# Designing a minibinder against a fungal HTH CENPB-type domain

The target is an HTH CENPB-type domain-containing protein from Didymella exigua CBS 183.55, possibly just one domain of it, and the binder is a 64-residue minibinder. All structures and binding effects here are computed estimates that would need confirming by experiment.

Target sequence: MAPINNALTAIEALDPGEKLVYQEIANQHGVDRSTLARRHKGVQAPQEAKDSNQQKLTQQQEEELVKYIEELTARHIPPTREMIANFASAVAQEPVSESWVTRFINKYSIHLIS

Starting design: QKSLRELLNEETRELFEILRRYLREGDAEAARRGIEKVVPNPRSRKFALNYLKQLQKELKRSRQ

Structure prediction before any mutation:
């Protein structure tokens, strides 16, 4: 197993809400930080804002939540912001902020109807 | 053997399935028991149960 693959696996193993620090993981696995960052960024969407480095949910978890919300909307039960916050918090195993909910809604262009 | 991230992904899928089943069947007690069984983290369980209560309330509103 190549050291770079081990480092990428360690990134995937981070706890929810844990901060991703490329330099630290690169040091632990004996790989170049910029190589690790480039490989990891190539898997993500092209957004590299600080908010994506402090993700409460993985990209996969966010996409599953969006799909669930679309199912609710199709059943005429569009969720409230509070409902999204509680469900996201359950998935993240920690409370999500109102700012997080706003960013999530905007990122996926979610239509909320109360 | 499983990483923490893999365990969280499995819990997430089970939670979604329980809540989707609740939408189909309307059995709130089965949904509550499912959440308590599949979500061992007390913090996550509390949020999930709060979500279920909210979903029940919204379903009652939509059916009136």
């Amino acid at each position: 197993m190549a050291p770079i693959n081990n480092a990428l696996t360690a990134i995937e193993a981070l706890d929810p809400g844990e901060k991703l620090v490329y330099q630290e993981i690169a040091n632990q696995h004996g790989v170049d930080r910029s190589t690790l960052a480039r490989r990891h960024k190539g898997v993500q969407a092209p957004q590299e804002a600080k908010d994506s480095n402090q993700q409460k949910l993985t990209q996969q978890q966010e996409e599953e939540l969006v799909k669930y919300i679309e199912e609710l909307t199709a059943r005429h039960i569009p969720p409230t912001r509070e409902m999204i916050a509680n469900f996201a918090s359950a998935v993240a195993q920690e409370p999500v902020s109102e700012s997080w909910v706003t960013r999530f809604i905007n990122k996926y262009s979610i239509h909320l109807i109360s | 053997q499983k990483s923490l991230r893999e365990l969280l992904n499995e819990e997430t899928r089970e939670l979604f399935e329980i809540l989707r089943r609740y939408l189909r069947e309307g059995d709130a007690e089965a949904a509550r028991r499912g959440i308590e069984k599949v979500v061992p983290n007390p913090r996550s369980r509390k949020f999930a149960l709060n979500y279920l209560k909210q979903l029940q309330k919204e379903l009652k509103r939509s059916r009136q």

The starting design rests helices 1 and 3 against a largely helical surface. On helix 1, binder L15, F16, M- and aromatic-facing L19, and L23 cover a nonpolar patch made of target L65, Y68, L72 and F87. On helix 3, binder S44 and F47 sit over target A90, binder Y51 hydrogen bonds to target Y68, and binder Q54 hydrogen bonds to target E82 and N86.

Each variant is made from, and compared with, the best design so far, called the current lead. Residues belong to the binder unless marked as the target's.

Variant 1. L4F changes a helix 1 leucine with no lasting target contact, and N41S changes a loop asparagine that grazes target Q93. If both are applied, predicted binding stays flat, and neither is kept. F4 and S41 each only brush target Q93, so they probably lie too far out to matter much.

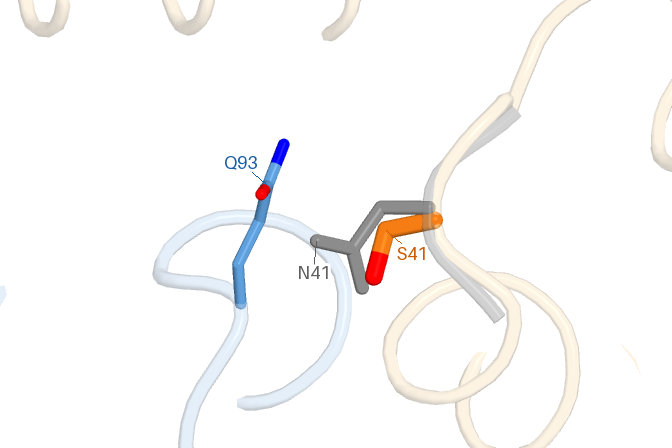
N41S beside target Q93, with the old side chain in gray, the new one in orange and the target's residues in blue. Dashes in these pictures mark polar contacts in a single prediction; the text follows the consensus of the predictions, so the two can differ.

Variant 2. L19M replaces a helix 1 leucine that rests on target Y68 and F87. For this variant, computed affinity improves, and it becomes the current lead. Methionine touches the same two rings, so the contacts alone do not explain the gain. Its flexible, unbranched chain may fit against them more comfortably.

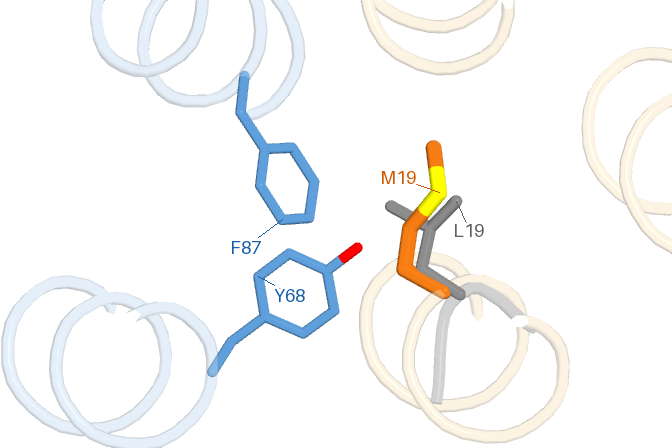
L19M with target Y68 and F87, with the old binder laid onto the new pose.

Variant 3. E11D shortens a helix 1 glutamate that, in the current lead, only skims target Q93. The substitution is predicted to make the binder neither tighter nor looser, and it is dropped. Aspartate keeps the charge but has no stable contact, suggesting that the glancing touch contributes little.

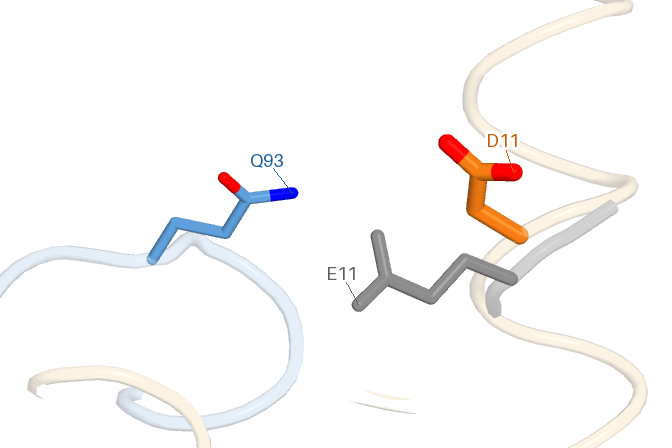
E11D beside target Q93.

Variant 4. A48D puts an acid in place of a helix 3 alanine that lightly touches target A90. If it is applied, predicted binding goes down sharply, so alanine stays. The variant has no reliable bound pose from which to read contacts. A plausible cause is that a larger, charged group must shed its water to enter a tight, nonpolar space.

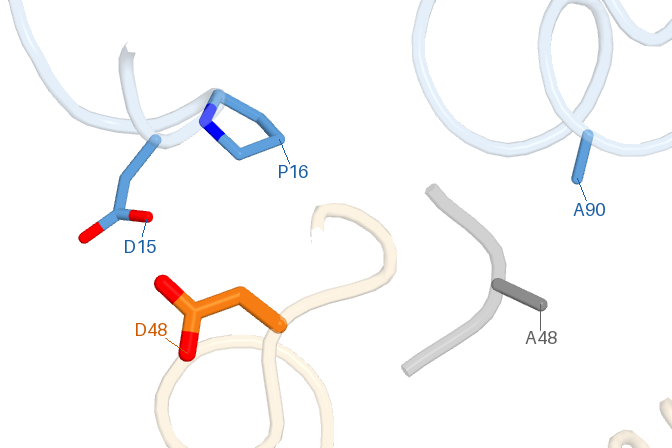
A48D laid onto the earlier design's pose, with target D15, P16 and A90.

Variant 5. T12V and L23Y on helix 1 come with L55S on helix 3. T12 hydrogen bonds to target Q61, L23 lies against target Y68, L72 and R75, and L55 covers target M83. For this variant, modelled affinity declines steeply, and it is discarded. V12 still meets target Q61 and V91 but loses the hydrogen bond. Y23 shifts to target L72 and I77, giving up a backbone hydrogen bond to target R75. S55 scarcely reaches target M83, and E58 leaves target I77. Any of these losses could contribute.

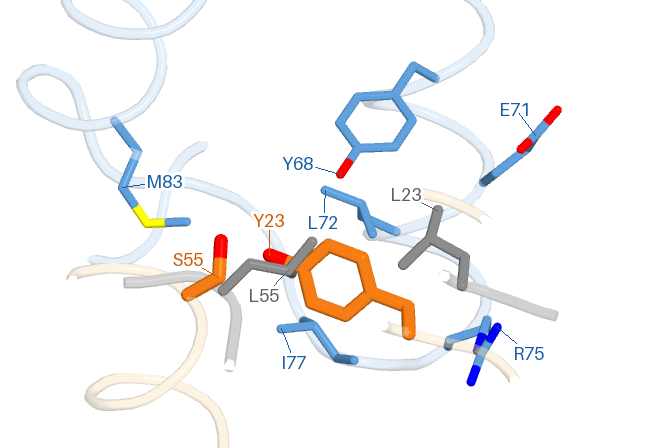
L23Y and L55S among target Y68, L72, R75, I77 and M83.

Variant 6. E11D returns with L23I and Y51I. E11 grazes target Q93, L23 meets target Y68, L72 and R75, and Y51 hydrogen bonds to target Y68 while covering target M83 and F87. Together they are predicted to make a looser binder, and the current lead stands. D11 makes no lasting contact, I23 keeps only target R75, and I51 meets target N86 and F87 without the hydrogen bond. L15, R20 and S44 also lose contacts. Since E11D alone is neutral, the isoleucines are the likelier cause, perhaps because both let go of target Y68.

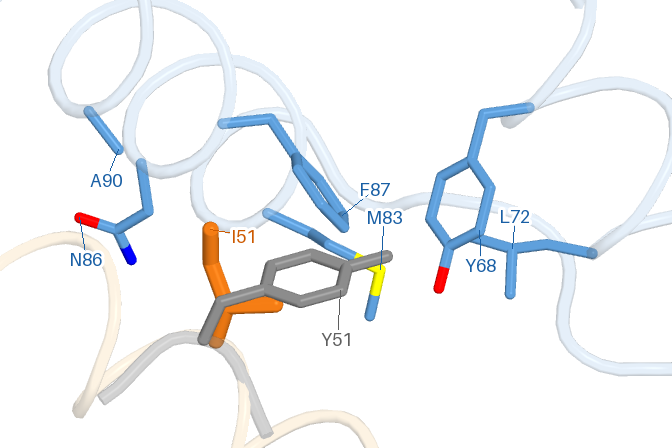
Y51I among target Y68, M83, N86 and F87.

Variant 7. N9R on helix 1 joins S44M and S62R on helix 3. N9 grazes target Q61 and S62 grazes target I77, while S44 hydrogen bonds to the backbone of target A90 and touches target Q93. If all three are applied, computed binding stays flat, and none is kept. R9 hydrogen bonds to target Q60, M44 lies on target Q93 and E94, and R62 reaches target H76. These contacts may offset the lost serine bond, or all may be worth little.

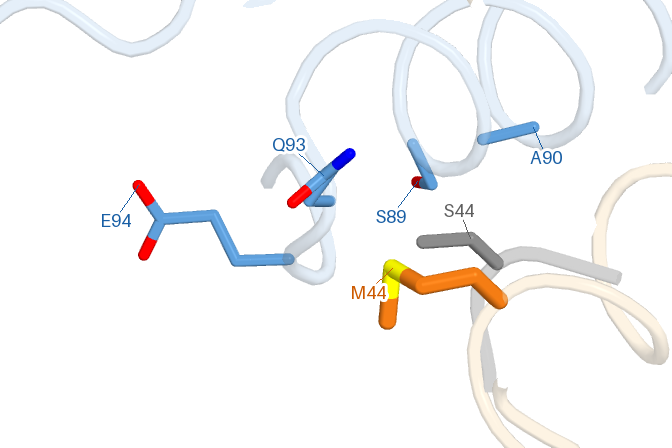
S44M with target S89, A90, Q93 and E94.

Variant 8. L15I, L23R and L55Y replace three interface leucines. L15 rests on target F87, L23 on target Y68, L72 and R75, and L55 on target M83. For this variant, predicted affinity declines greatly, and it is set aside. No dependable pose emerges. Arginine may be repelled by target R75, and the other two side chains may fit poorly, but their effects cannot be separated.

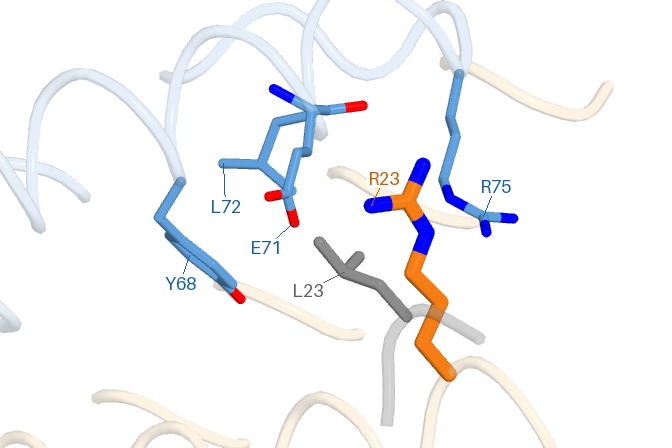
L23R laid onto the earlier design's pose, with target Y68, E71, L72 and R75.

Variant 9. A48L enlarges the helix 3 alanine that just reaches target A90. It is expected to make a looser binder than the current lead and is not kept. Leucine gains contact with target F87 and A90, but S44 loses target Q93 and E58 loses target I77. The bulk probably props helix 3 away from the surface. Read with the larger loss for A48D, this suggests a site with little room and even less tolerance for an acid.

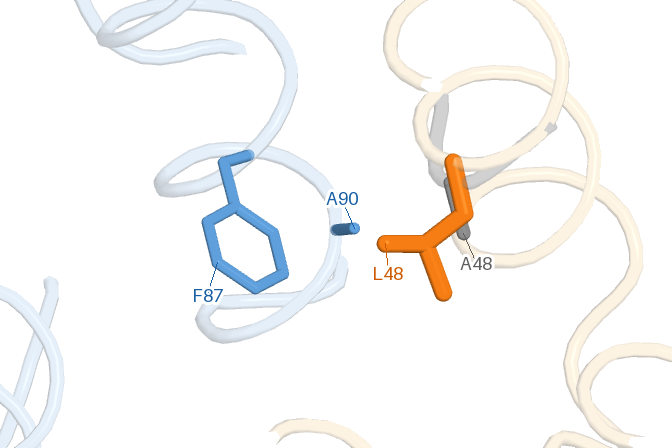
A48L with target F87 and A90.

Variant 10. L15F, R24V and S44L come together. L15 sits on target F87, R24 on helix 1 brushes target R75, and S44 bonds to the backbone of target A90. If these are applied, modelled binding goes down, and the current lead is unchanged. F15 spreads over target F87, A90 and V91, while V24 remains marginal. L44 keeps only target Q93, and T12 no longer nestles against target Q61. The larger ring may displace its neighbors, though it is not tested alone.

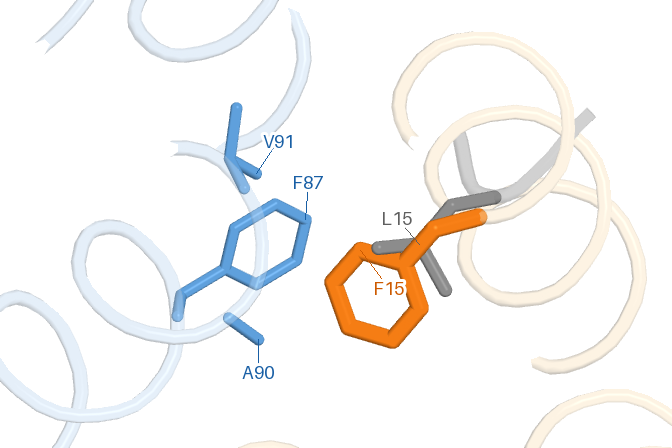
L15F with target F87, A90 and V91.

Variant 11. L23D and R24Y alter neighbors on helix 1. L23 covers target Y68, L72 and R75, whereas R24 hardly reaches target R75. For this variant, computed affinity declines, and both are dropped. D23 forms a salt bridge with target R75 and Y24 leans on the same residue, but position 23 loses target Y68 and L72, and R20 no longer rests on target E71. The salt bridge probably cannot repay the lost nonpolar contact.

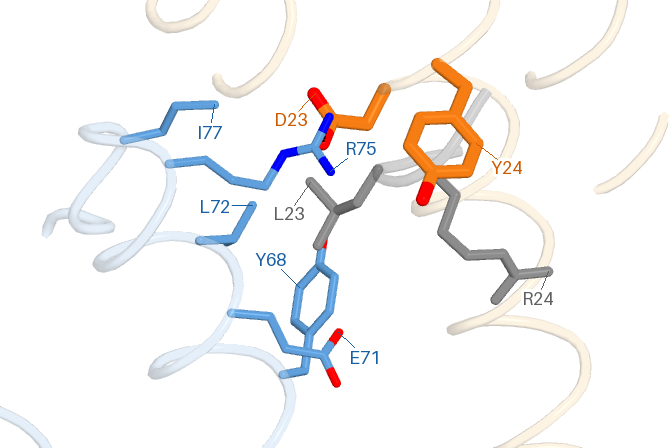
L23D and R24Y among target Y68, E71, L72 and R75.

Variant 12. S44A, K46R and N50R all lie on helix 3. S44 bonds to the backbone of target A90, K46 has no regular partner, and N50 grazes target N86. The set is predicted to make a tighter binder and becomes the current lead. A44 stays against target A90 and Q93 without the hydrogen bond, R46 still has no partner, and T12 loses some contact with target Q61. R50 now lies along target N86 and hydrogen bonds to it. That longer reach may help, but this variant cannot assign the credit.

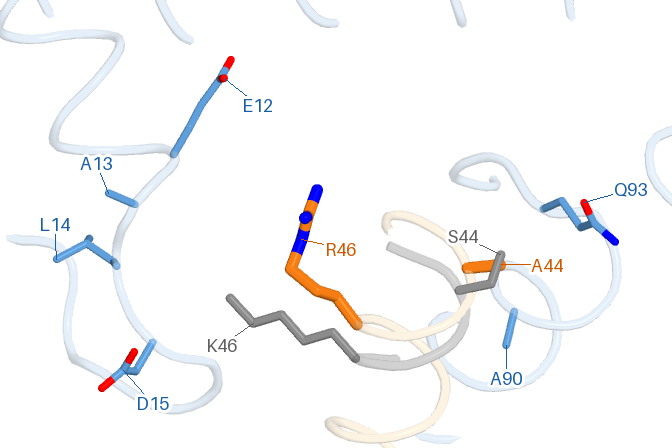
S44A and K46R with target E12, A13, L14, D15, A90 and Q93.

Variant 13. E58A trims a helix 3 glutamate that lies across target I77 and M83. If it is applied, predicted binding stays flat, and glutamate is retained. Alanine only skims both residues, which suggests that these contacts add little, perhaps because a charged side chain is an indifferent partner for nonpolar ones.

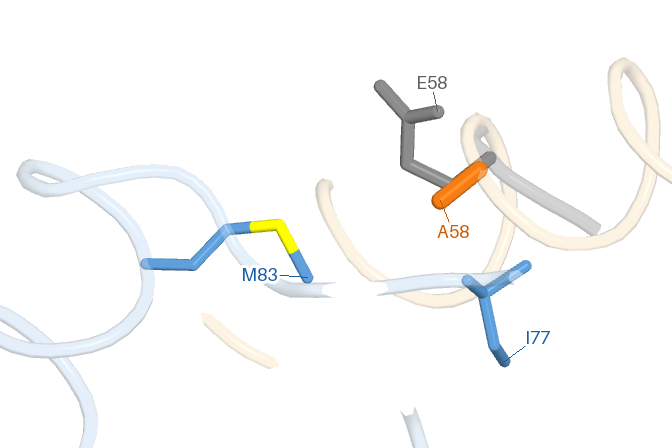
E58A with target I77 and M83.

Variant 14. L8R and N41K add positive charges. L8 on helix 1 lightly touches target Q61 and Q93, and loop residue N41 grazes target Q93. For this variant, modelled affinity holds steady, and neither is carried forward. R8 brushes target T58 and Q61, while K41 settles against target Q93. Both probably remain exposed to water, where charge costs and earns little.

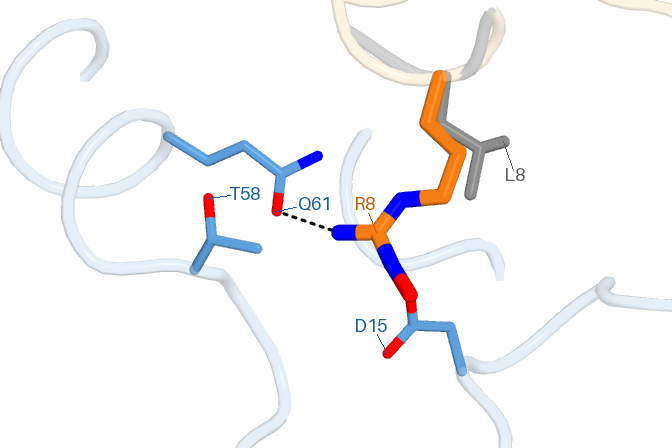
L8R with target D15, T58 and Q61, with the old binder laid onto the new pose.

Variant 15. T12S removes a methyl group from the threonine that hydrogen bonds to target Q61, and L55I moves the branch of the leucine on target M83. The pair is computed to make a tighter binder and becomes the current lead. S12 keeps the bond and nestles against target Q61, while I55 switches to target L72. R5 and L8 now meet target T58, and L8 gains a backbone hydrogen bond to target Q61. In exchange, F16 leaves target Y68 and R20 loses its salt bridge with target E71. The binder seems to reseat itself, through either substitution or both.

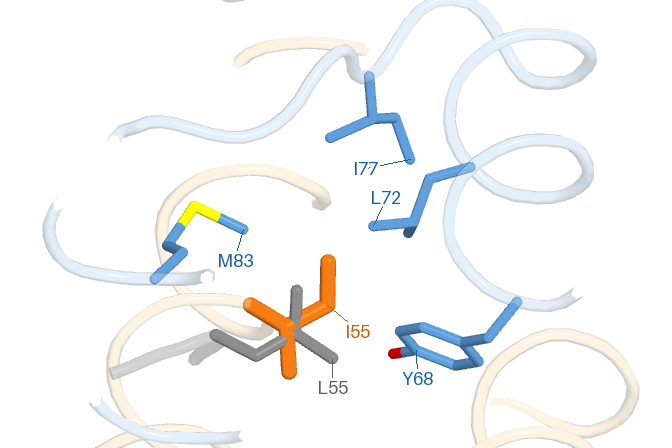
L55I among target Y68, L72, I77 and M83.

Variant 16. R50Y and L59F put aromatic rings on helix 3, where R50 rests on target N86 and L59 on target I77. If both are applied, predicted binding goes down, and they are dropped. Each ring keeps its predecessor's partner, and R20 gains a bond to the backbone of target E64. However, L8 loses its hold on target T58 and Q61, and N9 loses a hydrogen bond to target T58. The rings may tilt the binder enough to loosen the start of helix 1.

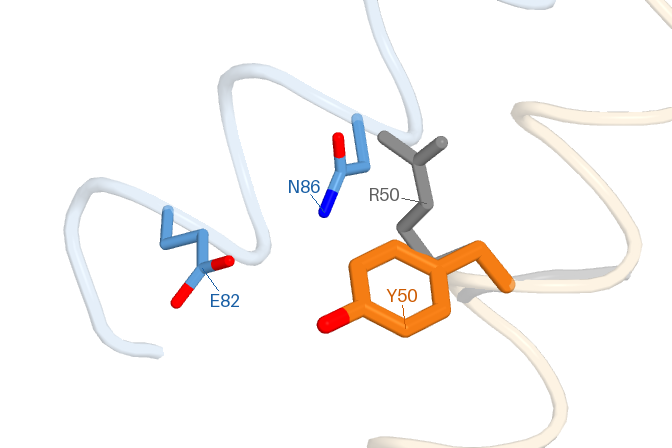
R50Y with target E82 and N86, with the old binder laid onto the new pose.

Variant 17. Q54K replaces the helix 3 glutamine that lies on target E82 and M83 and hydrogen bonds to target N86. For this variant, computed affinity declines sharply, so glutamine stays. Despite its opposite charge, lysine hardly touches target E82, and it only grazes target M83. The hydrogen bond disappears, and although I55 gains target I77, L8 and N9 lose contacts around target T58. The site appears to need a neutral amide, which can both donate and accept hydrogen bonds.

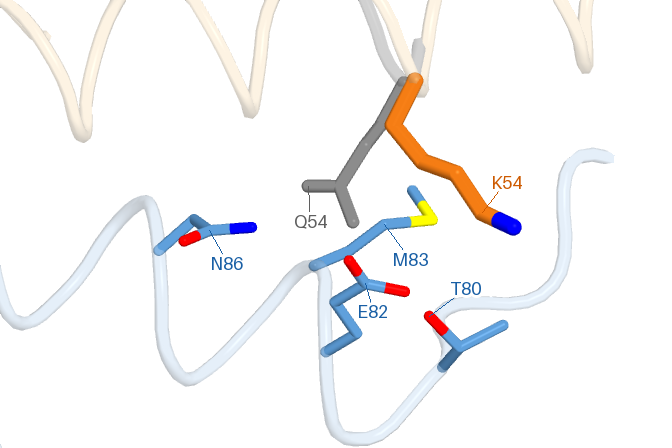
Q54K among target T80, E82, M83 and N86.

Variant 18. R50N restores the original asparagine in place of the arginine lying on target N86. It is predicted to make a looser binder, and arginine is kept. N50 scarcely reaches target N86, and L8 and N9 again lose contacts around target T58. This single substitution supports a role for arginine in the gain of variant 12. Since tyrosine also reaches target N86 in variant 16, flexibility or charge may matter as well as length.

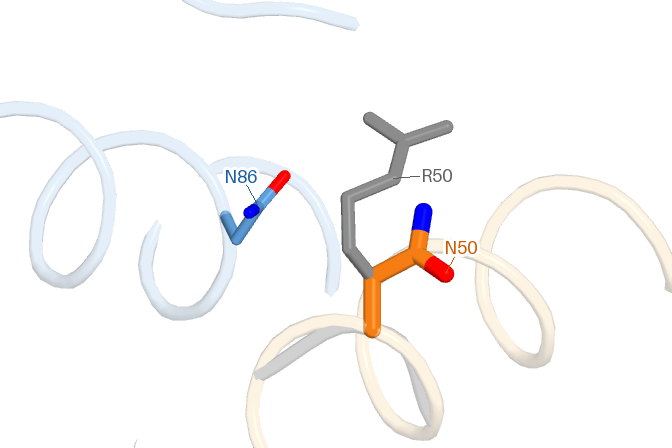
R50N beside target N86.

Variant 19. L8F, L15N and I55V change both contact helices. L8 rests on target T58 and makes a backbone hydrogen bond to target Q61, L15 covers target F87 and A90, and I55 meets target L72. If all are applied, predicted binding goes down steeply, and the current lead stands. No trustworthy pose remains to explain the loss. A polar asparagine facing target F87 is one suspect, but the larger F8 and smaller V55 could also contribute.

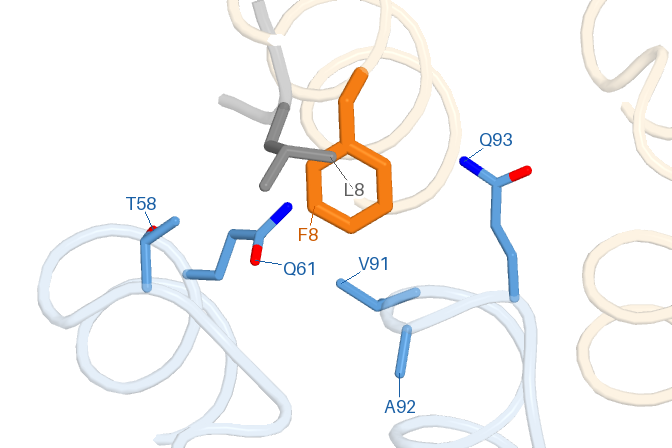
L8F laid onto the earlier design's pose, with target T58, Q61, V91 and Q93.

The best design overall is variant 15, which carries T12S, L19M, S44A, K46R, N50R and L55I. It is predicted to bind far better than the starting design, and its interface is modelled with confidence.

Final design: QKSLRELLNEESRELFEIMRRYLREGDAEAARRGIEKVVPNPRARRFALRYLKQIQKELKRSRQ

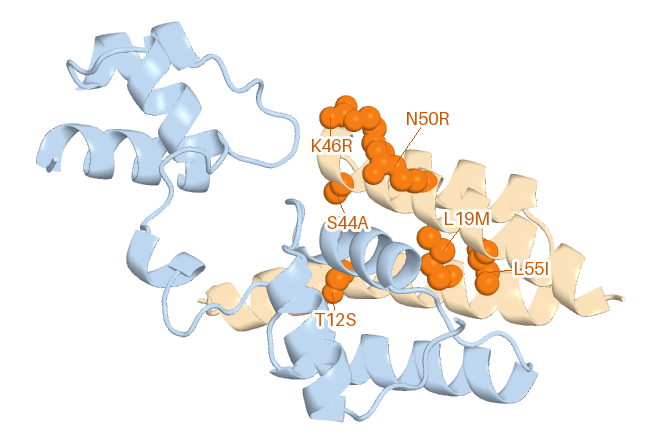
The whole final complex, with the target in pale blue, the binder in pale orange and the side chains that differ from the start as orange spheres.

Against this target, the predictions favor a closely fitted nonpolar core. Binder L15, F16, M19 and Y51 surround target F87, with Y51 also hydrogen bonding to target Y68, while L23 and I55 cover target L72. Methionine is preferred to leucine at position 19. The case for L15, L23, Y51 and I55 rests on combined substitutions, and that for F16 on its contacts alone.

Around this core, the predictions favor alanine at 48 opposite target A90, and glutamine at 54 and arginine at 50 beside target N86. Small residues also appear to suit position 12, where serine bonds to target Q61, and position 44, over target A90. Positions 4, 11, 41 and 58 tolerate the substitutions tried. The changes to avoid are bulk or an acid at 48, lysine at 54 and, less certainly, polar or charged side chains at 15 and 23. A new contact is best judged by its effect on the whole interface, since a local gain often comes with predicted losses elsewhere.